User: The target is a Clostridium FeS cluster biogenesis domain-containing protein, possibly just one domain of it: MNIVFDEKVKKALLELLKDTSADYIRIKPFRGCGKPAYQISISFKGKKDDEEKINEINFVFSKEDRDIIDNIEIKYDKDIYNDGFYIRKIL

The starting antibody Fv, numbered sequentially along each chain, is: VH: EVQLVQSGAEVKKPGDSLKISCKGSGYTDDDFWIGWVRQKPGKGLEWMGIIHPYNSKTRYSPSSLGQVSISVDKSISTAYLQWSSLKASDTAMYYCAREPDNDKYPIFGRYFEYWGQGTLVTVSS VL: QSVLTQPPSVSAAPGQKVTISCSGSNSIIGNNYVSWYQQLPETAPKLLIYEDNKRASGIPDRFSGSKSGTSATLGITGLQTGDEADYYCGTFLRLKFETVFGTGTKVTVL

The two are predicted to dock like this:
Amino acid sequence: MNIVFDEKVKKALLELLKDTSADYIRIKPFRGCGKPAYQISISFKGKKDDEEKINEINFVFSKEDRDIIDNIEIKYDKDIYNDGFYIRKIL
Amino acid sequence: EVQLVQSGAEVKKPGDSLKISCKGSGYTDDDFWIGWVRQKPGKGLEWMGIIHPYNSKTRYSPSSLGQVSISVDKSISTAYLQWSSLKASDTAMYYCAREPDNDKYPIFGRYFEYWGQGTLVTVSS
Amino acid sequence: QSVLTQPPSVSAAPGQKVTISCSGSNSIIGNNYVSWYQQLPETAPKLLIYEDNKRASGIPDRFSGSKSGTSATLGITGLQTGDEADYYCGTFLRLKFETVFGTGTKVTVL
């Protein structure tokens, strides 16, 4: 599982988790023509989820989404991106 | 068919404790969330919090945190909302509600598909 | 504080169309799915619309949802006396793991 993010993103993800009882950052793919699109949320691990710990961040995602989640980059800028986060497929 | 059946109306005094219930039926999967929604007399809907029966994890609204307790007994498919000390301002209709079992996108676009009939709680000084 | 604002009331004659707006900040409406609920007098809320524009099971197609920018809209065509109710929008704030309801709109059939 390859999920790429810099220190600015890591700090932002940890800040989301700081004020909540949620343990995980969820990555969820959704419909789009051509390239996959992704959403990020805080979450708990459910029965149908896999988890991956990458650079001290606990990620969760649906087991059926494993291949779509692999090889993504997370970017953060509160002034550029609608939720502050932007996620794209690498390659 | 999914059903949520709530306990009966309550008439209480300030300072009383109370535990109201929401019993679910018509489903076998426990990978879903049960929420509590308050409606004060003549007012709108106010989300209080949710619980996941599988892992008992809870999330409270800022106004409900530290004011109420949400719990579940999954052996009898029942969620609870509990006060240790009621206030007159707790007078309201309380609904339980459930998010769908259809979990193509379980976190994505969450909403309350099934609702209990409501429990009226009256707290009079 | 996260707030979804709706008009307090709307009214129209039977057979006409009404629309109900639900307004919030860009981060609330633009970035999260909207649902709509009907509350008939003395009853529990009922889901009408989920994921911005999808009708719940058993909901007639004269109910519709749409979203543009920071505003979501519930449309009711062919207004009937049985549509006289309170209507609420709602969103799930996925970066807070919280649900927010709108202020509510009373629909009156004239």

Advisor: All structures and binding changes discussed here are computed predictions, not laboratory measurements.

User: Is VL p.Arg94Ser a predicted upgrade over the starting design for binding?

Advisor: No, it's a large predicted downgrade. In CDR-L3, VL Arg94 forms a salt bridge with target Asp83, rests against Ser41, and hydrogen-bonds to the backbone of Ile40 and Ile42 in a target strand. With serine, no reliable binding arrangement emerges, perhaps because this short, neutral side chain cannot replace the charge pairing. Arginine stays.

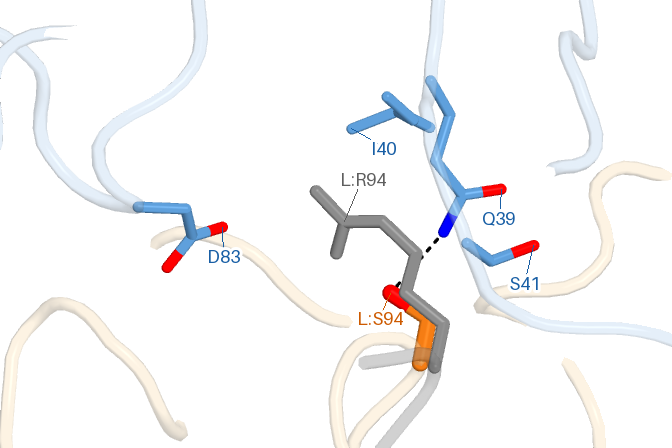
VL p.Arg94Ser is shown with the old side chain in gray, the new one in orange, and target Gln39, Ile40, Ser41 and Asp83 in blue. Only one of the repeated predictions is pictured each time, with dashes for its possible hydrogen bonds; a bond that most other predictions lack is treated as absent in the text.

User: Would VL p.Ser27Arg be expected to hurt the binder's grip?

Advisor: No, predicted binding holds about steady. This CDR-L1 serine only grazes target Asp83, and arginine only grazes target Lys78. Elsewhere, VH Asp31 gains a hydrogen bond to the backbone of target Lys48 and VH Tyr54 meets target Gly46, without clear benefit. Serine is kept.

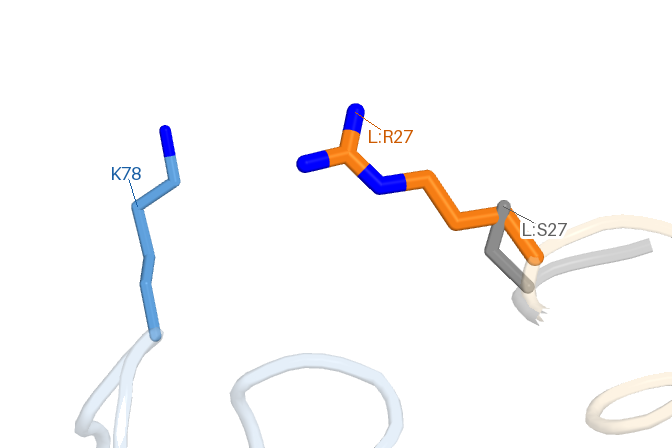
VL p.Ser27Arg is shown with target Lys78.

User: Is VH p.Thr58Leu tolerated without loss of predicted affinity?

Advisor: Yes, modelled affinity is essentially unchanged. In CDR-H2, VH Thr58 makes a backbone hydrogen bond to target Ser21, whereas leucine has no lasting contact. VH Arg59 also loses its hydrogen bond to target Thr20, so both bonds seem dispensable. The substitution is not carried forward.

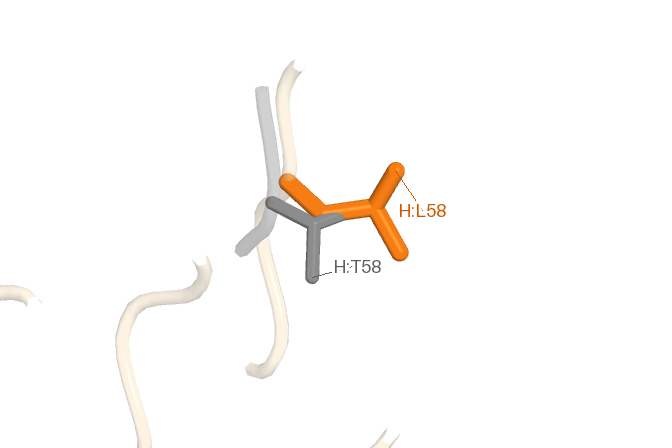
VH p.Thr58Leu is shown with no target residue close enough to draw.

User: Does VH p.Lys57Glu make this a better binder in the predictions?

Advisor: No, it is predicted to be a far worse one. VH Lys57, in CDR-H2, lies against target Phe44, and the glutamate variant cannot be placed on the target with confidence. Target Asp23 is nearby, so reversing the charge may introduce repulsion. Lysine stays.

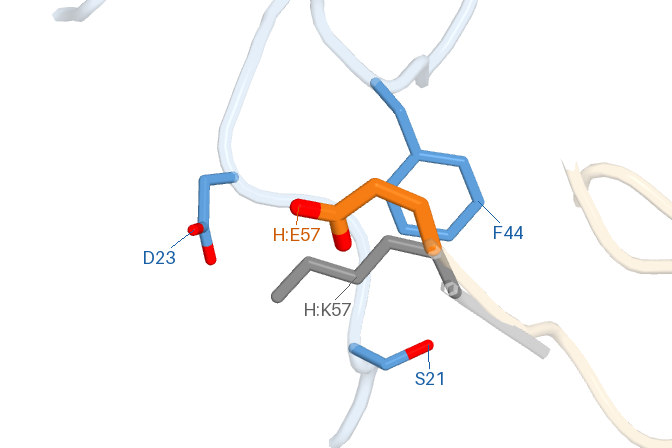
VH p.Lys57Glu is shown with target Ser21, Asp23 and Phe44.

User: Which direction does predicted binding move with VH p.Phe108His?

Advisor: Predicted binding moves upward. In CDR-H3, phenylalanine sits against target strand residues Lys28, Phe30 and Gln39. Histidine keeps the packing against Gln39 and adds a hydrogen bond to it, suggesting that a polar ring suits this amide better. VH Tyr54 also gains contact with target Gly46, although VH Asp103 loses its salt bridge to target Lys48 and VH Ile107 leaves target Arg26. This candidate becomes the best design so far.

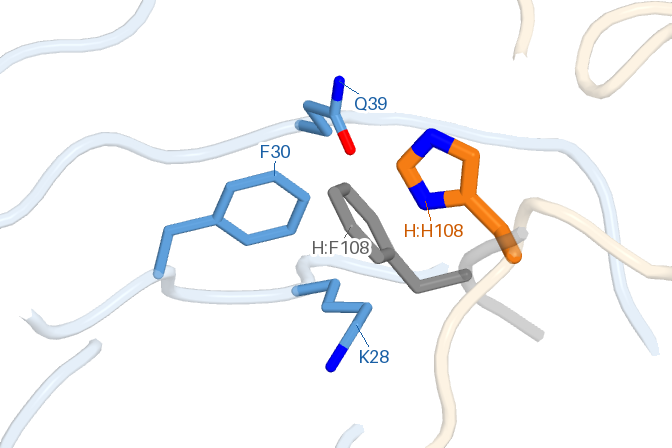
VH p.Phe108His is shown with target Lys28, Phe30 and Gln39.

User: Is VH p.Glu99Asp a predicted upgrade over that design?

Advisor: No, it's a large downgrade in computed binding. Neither residue at this CDR-H3 position contacts the target steadily, so direct contacts don't explain it. Elsewhere, the candidate loses VH Asp29's salt bridge to target Lys47 and VL Asn31's packing against target Asn82, both present in the best design so far. The shorter side chain might alter how the loops are supported. Glutamate is kept.

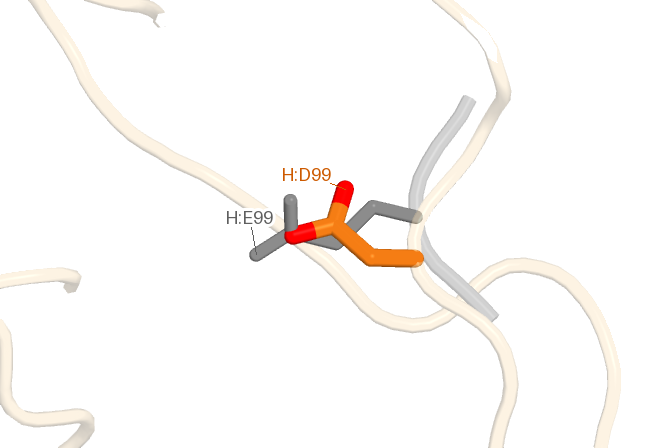
VH p.Glu99Asp is shown with no target residue near enough to include.

User: Would VH p.Lys57Asp hurt the modelled grip?

Advisor: Yes, it is expected to weaken binding greatly. Lysine leans on target Phe44, while aspartate leaves the complex without a dependable pose. Both acidic replacements fare similarly, which suggests that negative charge is unwelcome here. Lysine remains.

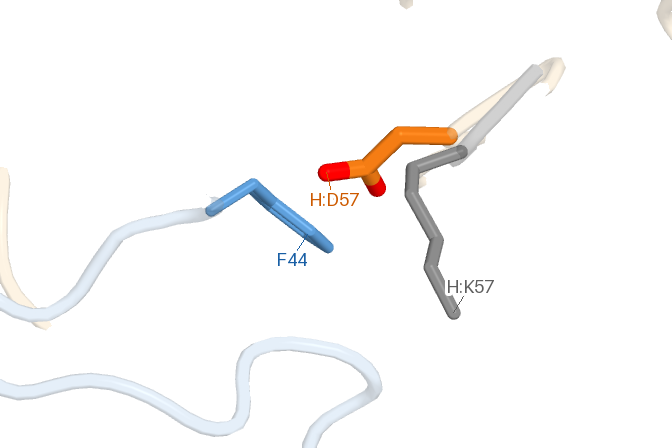
VH p.Lys57Asp is shown with target Phe44, the variant laid onto the earlier design's pose.

User: Is VH p.Asp29Tyr tolerated without loss of predicted affinity?

Advisor: No, predicted affinity falls. This CDR-H1 aspartate forms a salt bridge with Lys47 in a target loop, and tyrosine finds no steady partner. VH Asp30 loses its bridge to that lysine too, while VH Asp31 trades packing against it for a bridge. VH Tyr54 leaves target Gly46, and VH Lys57 gains a bridge to target Asp23. The new pairings apparently don't compensate, so aspartate stays.

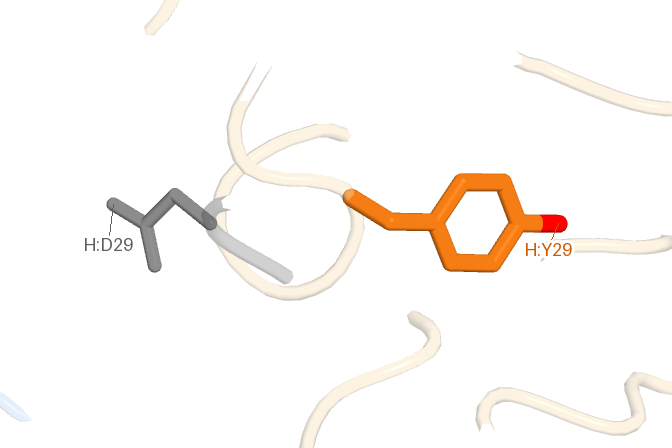
VH p.Asp29Tyr is shown with the old binder laid onto the new pose and no target residue close enough to draw.

User: Is VH p.Lys57Met expected to make a better binder?

Advisor: No, the prediction is a worse one. Methionine preserves the contact with target Phe44, but VH Asp29 loses its bridge to target Lys47 and VL Asn31 its packing against target Asn82. Since a neutral residue hurts and acidic ones hurt more, lysine's positive charge probably matters alongside its packing. Lysine is retained.

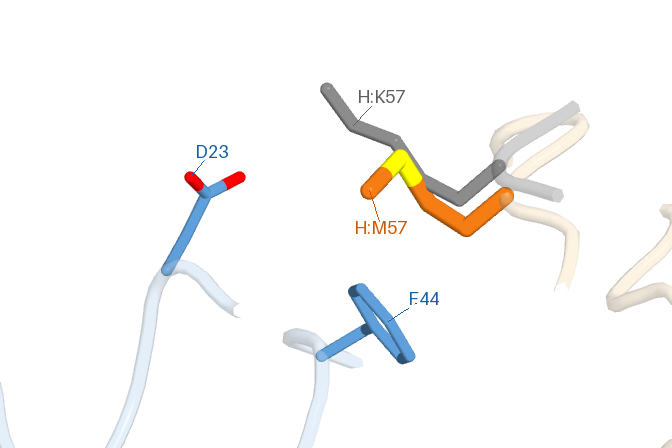
VH p.Lys57Met is shown with target Asp23 and Phe44.

User: Which way does computed binding move with VH p.Asp29Asn?

Advisor: Computed binding moves downward. Asparagine has nearly aspartate's shape but no charge, and the salt bridge to target Lys47 disappears. Elsewhere, VH Lys57 pairs with target Asp23, and VL Asn26 hydrogen-bonds to target Asn82 as VL Asn31 stops packing there. Shape alone seems insufficient at VH position 29, which remains aspartate.

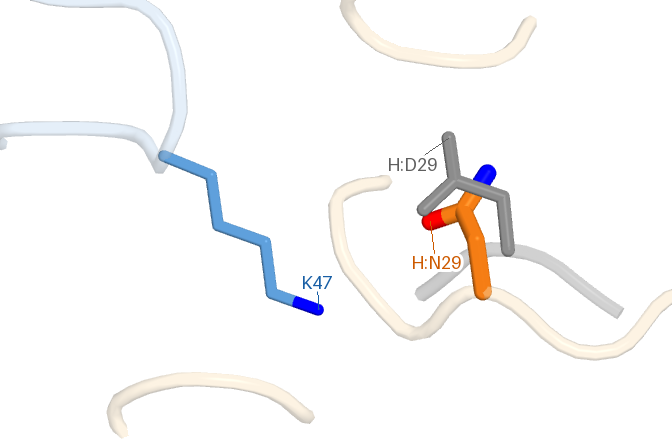
VH p.Asp29Asn is shown with target Lys47.

User: Is VH p.Trp33Val a predicted upgrade over the best design so far?

Advisor: Yes, it's an upgrade in predicted binding. Both residues at this CDR-H1 position touch target Phe44, but with valine, VH Ile50 and VH His52 also settle against it. Removing the bulky tryptophan plausibly lets these neighbours form a closer-fitting pocket around the ring. VH Asp103 also gains packing against target Lys48. This is now the best design so far, carrying VH Val33 and VH His108.

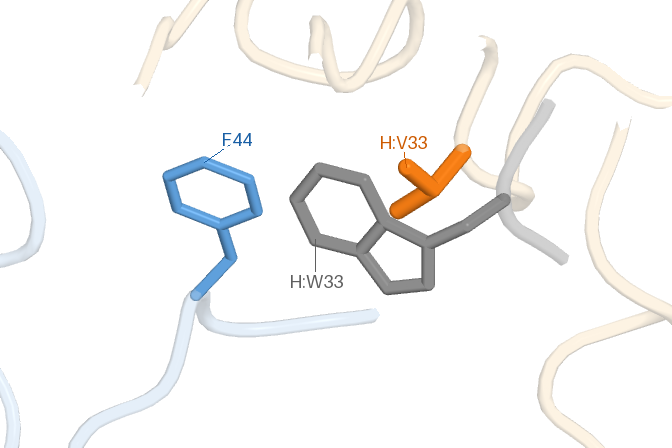
VH p.Trp33Val is shown with target Phe44.

User: Would VH p.Asp29Thr be expected to hurt its grip?

Advisor: Yes, predicted binding weakens sharply. Threonine makes no lasting contact in place of the salt bridge to target Lys47, and VH Asp30 loses its bridge as well. VH Asp31 gains one, but gives up its hydrogen bond to that lysine's backbone and its contact with target Gly46. The charge on VH Asp29 may help align this acidic stretch, and it stays.

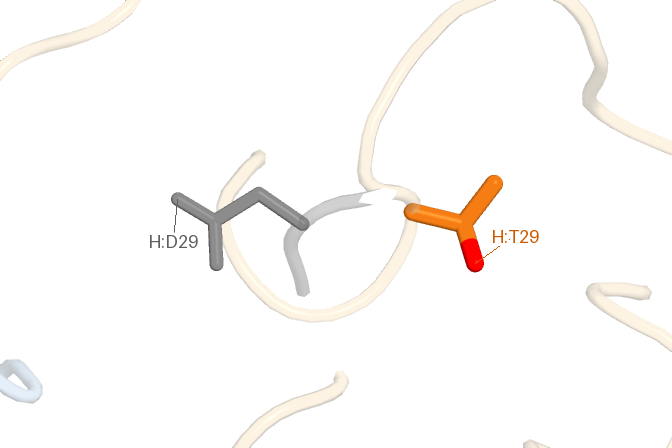
VH p.Asp29Thr is shown with the old binder laid onto the new pose and no target residue within drawing range.

User: Is VH p.Pro106Val tolerated without loss of modelled affinity?

Advisor: Yes, predicted affinity is about the same. This CDR-H3 proline has no steady target contact, while valine lies against target Arg26 and makes a backbone hydrogen bond to target Lys28. However, packing is lost between VH Ile107 and target Lys28, VH His108 and target Phe30, and VH Arg59 and target Thr20. The gains and losses may cancel. Proline is kept.

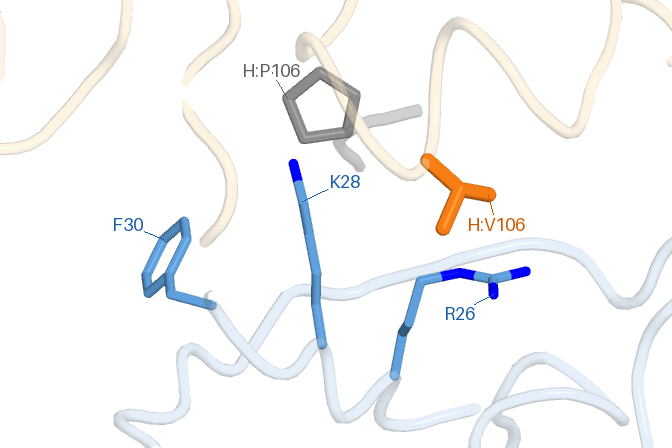
VH p.Pro106Val is shown with target Arg26, Lys28 and Phe30.

User: Does VL p.Arg94Thr make a better predicted binder?

Advisor: No, it is modelled as a worse one. Threonine retains the packing against target Ser41 and the backbone pairing with target Ile42, but loses the salt bridge to target Asp83 and the hydrogen bond to target Ile40. VH Asp103 and VH His108 also lose packing against target Lys48 and Phe30, respectively. Backbone pairing apparently cannot make up for arginine's polar contacts, so arginine stays.

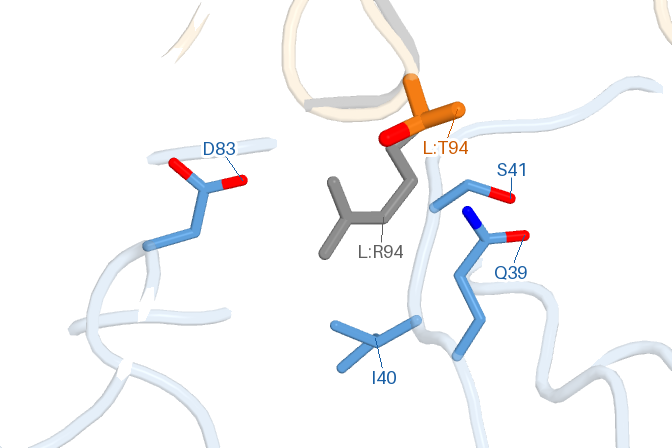
VL p.Arg94Thr is shown with target Gln39, Ile40, Ser41 and Asp83.

User: Which direction does predicted binding take with VH p.Pro106Trp?

Advisor: Predicted binding stays roughly flat. Like proline, tryptophan makes no persistent contact with the target, so the extra bulk seems to be accommodated but unused. The best design so far is unchanged.

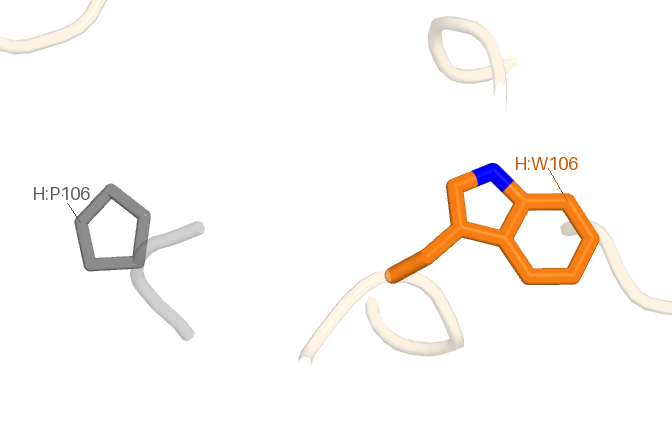
VH p.Pro106Trp is shown with the old binder laid onto the new pose and no target residue near enough to draw.

User: Is VL p.Arg94Lys an upgrade for computed binding?

Advisor: No, it's predicted to be a sideways move. Lysine keeps the salt bridge to target Asp83 and the contacts with target Ser41 and Ile42. The hydrogen bond to target Ile40 goes, as does VH His108's packing against target Phe30, at no evident cost. Set beside serine and threonine, this suggests that a long, positively charged side chain is what counts. Arginine is retained.

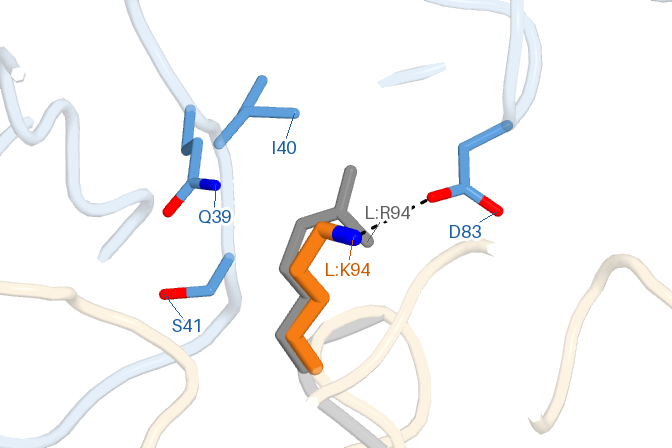
VL p.Arg94Lys is shown with target Gln39, Ile40, Ser41 and Asp83.

User: Would VH p.Pro106Ala hurt the predicted grip?

Advisor: No, binding is expected to hold steady. Neither proline nor alanine engages the target consistently. With valine and tryptophan also tolerated, proline's rigid ring appears unnecessary, but replacing it offers no clear gain, so it stays.

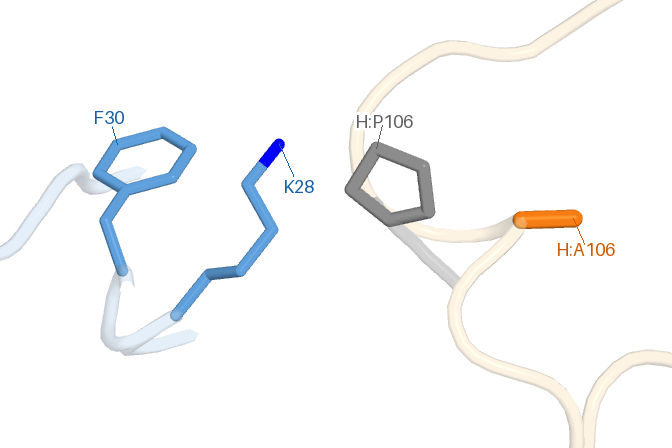
VH p.Pro106Ala is shown with target Lys28 and Phe30.

User: Which design is best overall?

Advisor: The one combining VH p.Phe108His and VH p.Trp33Val. It is predicted to bind far better than the starting design, and its interface is modelled with confidence.

Its sequence is: VH: EVQLVQSGAEVKKPGDSLKISCKGSGYTDDDFVIGWVRQKPGKGLEWMGIIHPYNSKTRYSPSSLGQVSISVDKSISTAYLQWSSLKASDTAMYYCAREPDNDKYPIHGRYFEYWGQGTLVTVSS VL: QSVLTQPPSVSAAPGQKVTISCSGSNSIIGNNYVSWYQQLPETAPKLLIYEDNKRASGIPDRFSGSKSGTSATLGITGLQTGDEADYYCGTFLRLKFETVFGTGTKVTVL

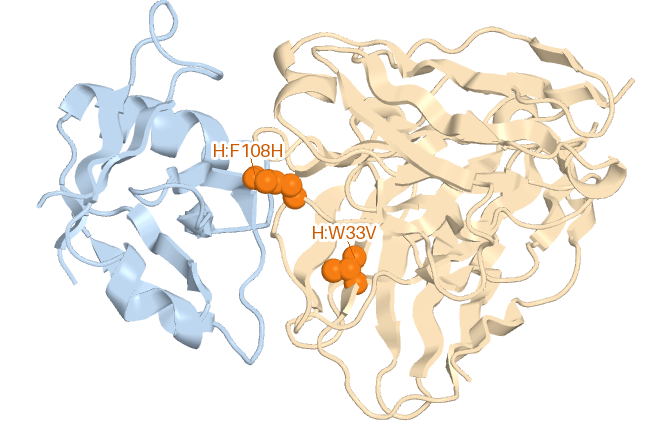
The whole final complex is shown with the target in pale blue, the binder in pale orange, and the side chains from VH p.Trp33Val and VH p.Phe108His as orange spheres.

User: What does this target want from a binder?

Advisor: The predictions favor a close-fitting pocket around target Phe44, with a small hydrophobic residue such as valine at VH position 33, joined by VH Ile50, His52 and Lys57 and by VL Phe97. VL Leu95 adds hydrophobic contact with target Leu16 and Ile40, though no candidate tests it. Beside target Gln39, they favor a ring that can hydrogen-bond, as VH His108 does.

They also favor complementary charges. Target Lys47 pairs with VH Asp29 and Asp30, and target Lys48 with VH Asp103. Target Asp83 suits arginine or lysine at VL position 94, whose backbone pairs with target Ile42.

The substitutions tried at VL position 27 and VH positions 58 and 106 make little predicted difference. The predictions argue against neutral replacements for VH Asp29, short neutral residues at VL position 94, shortening VH Glu99, and removing or especially reversing the positive charge of VH Lys57.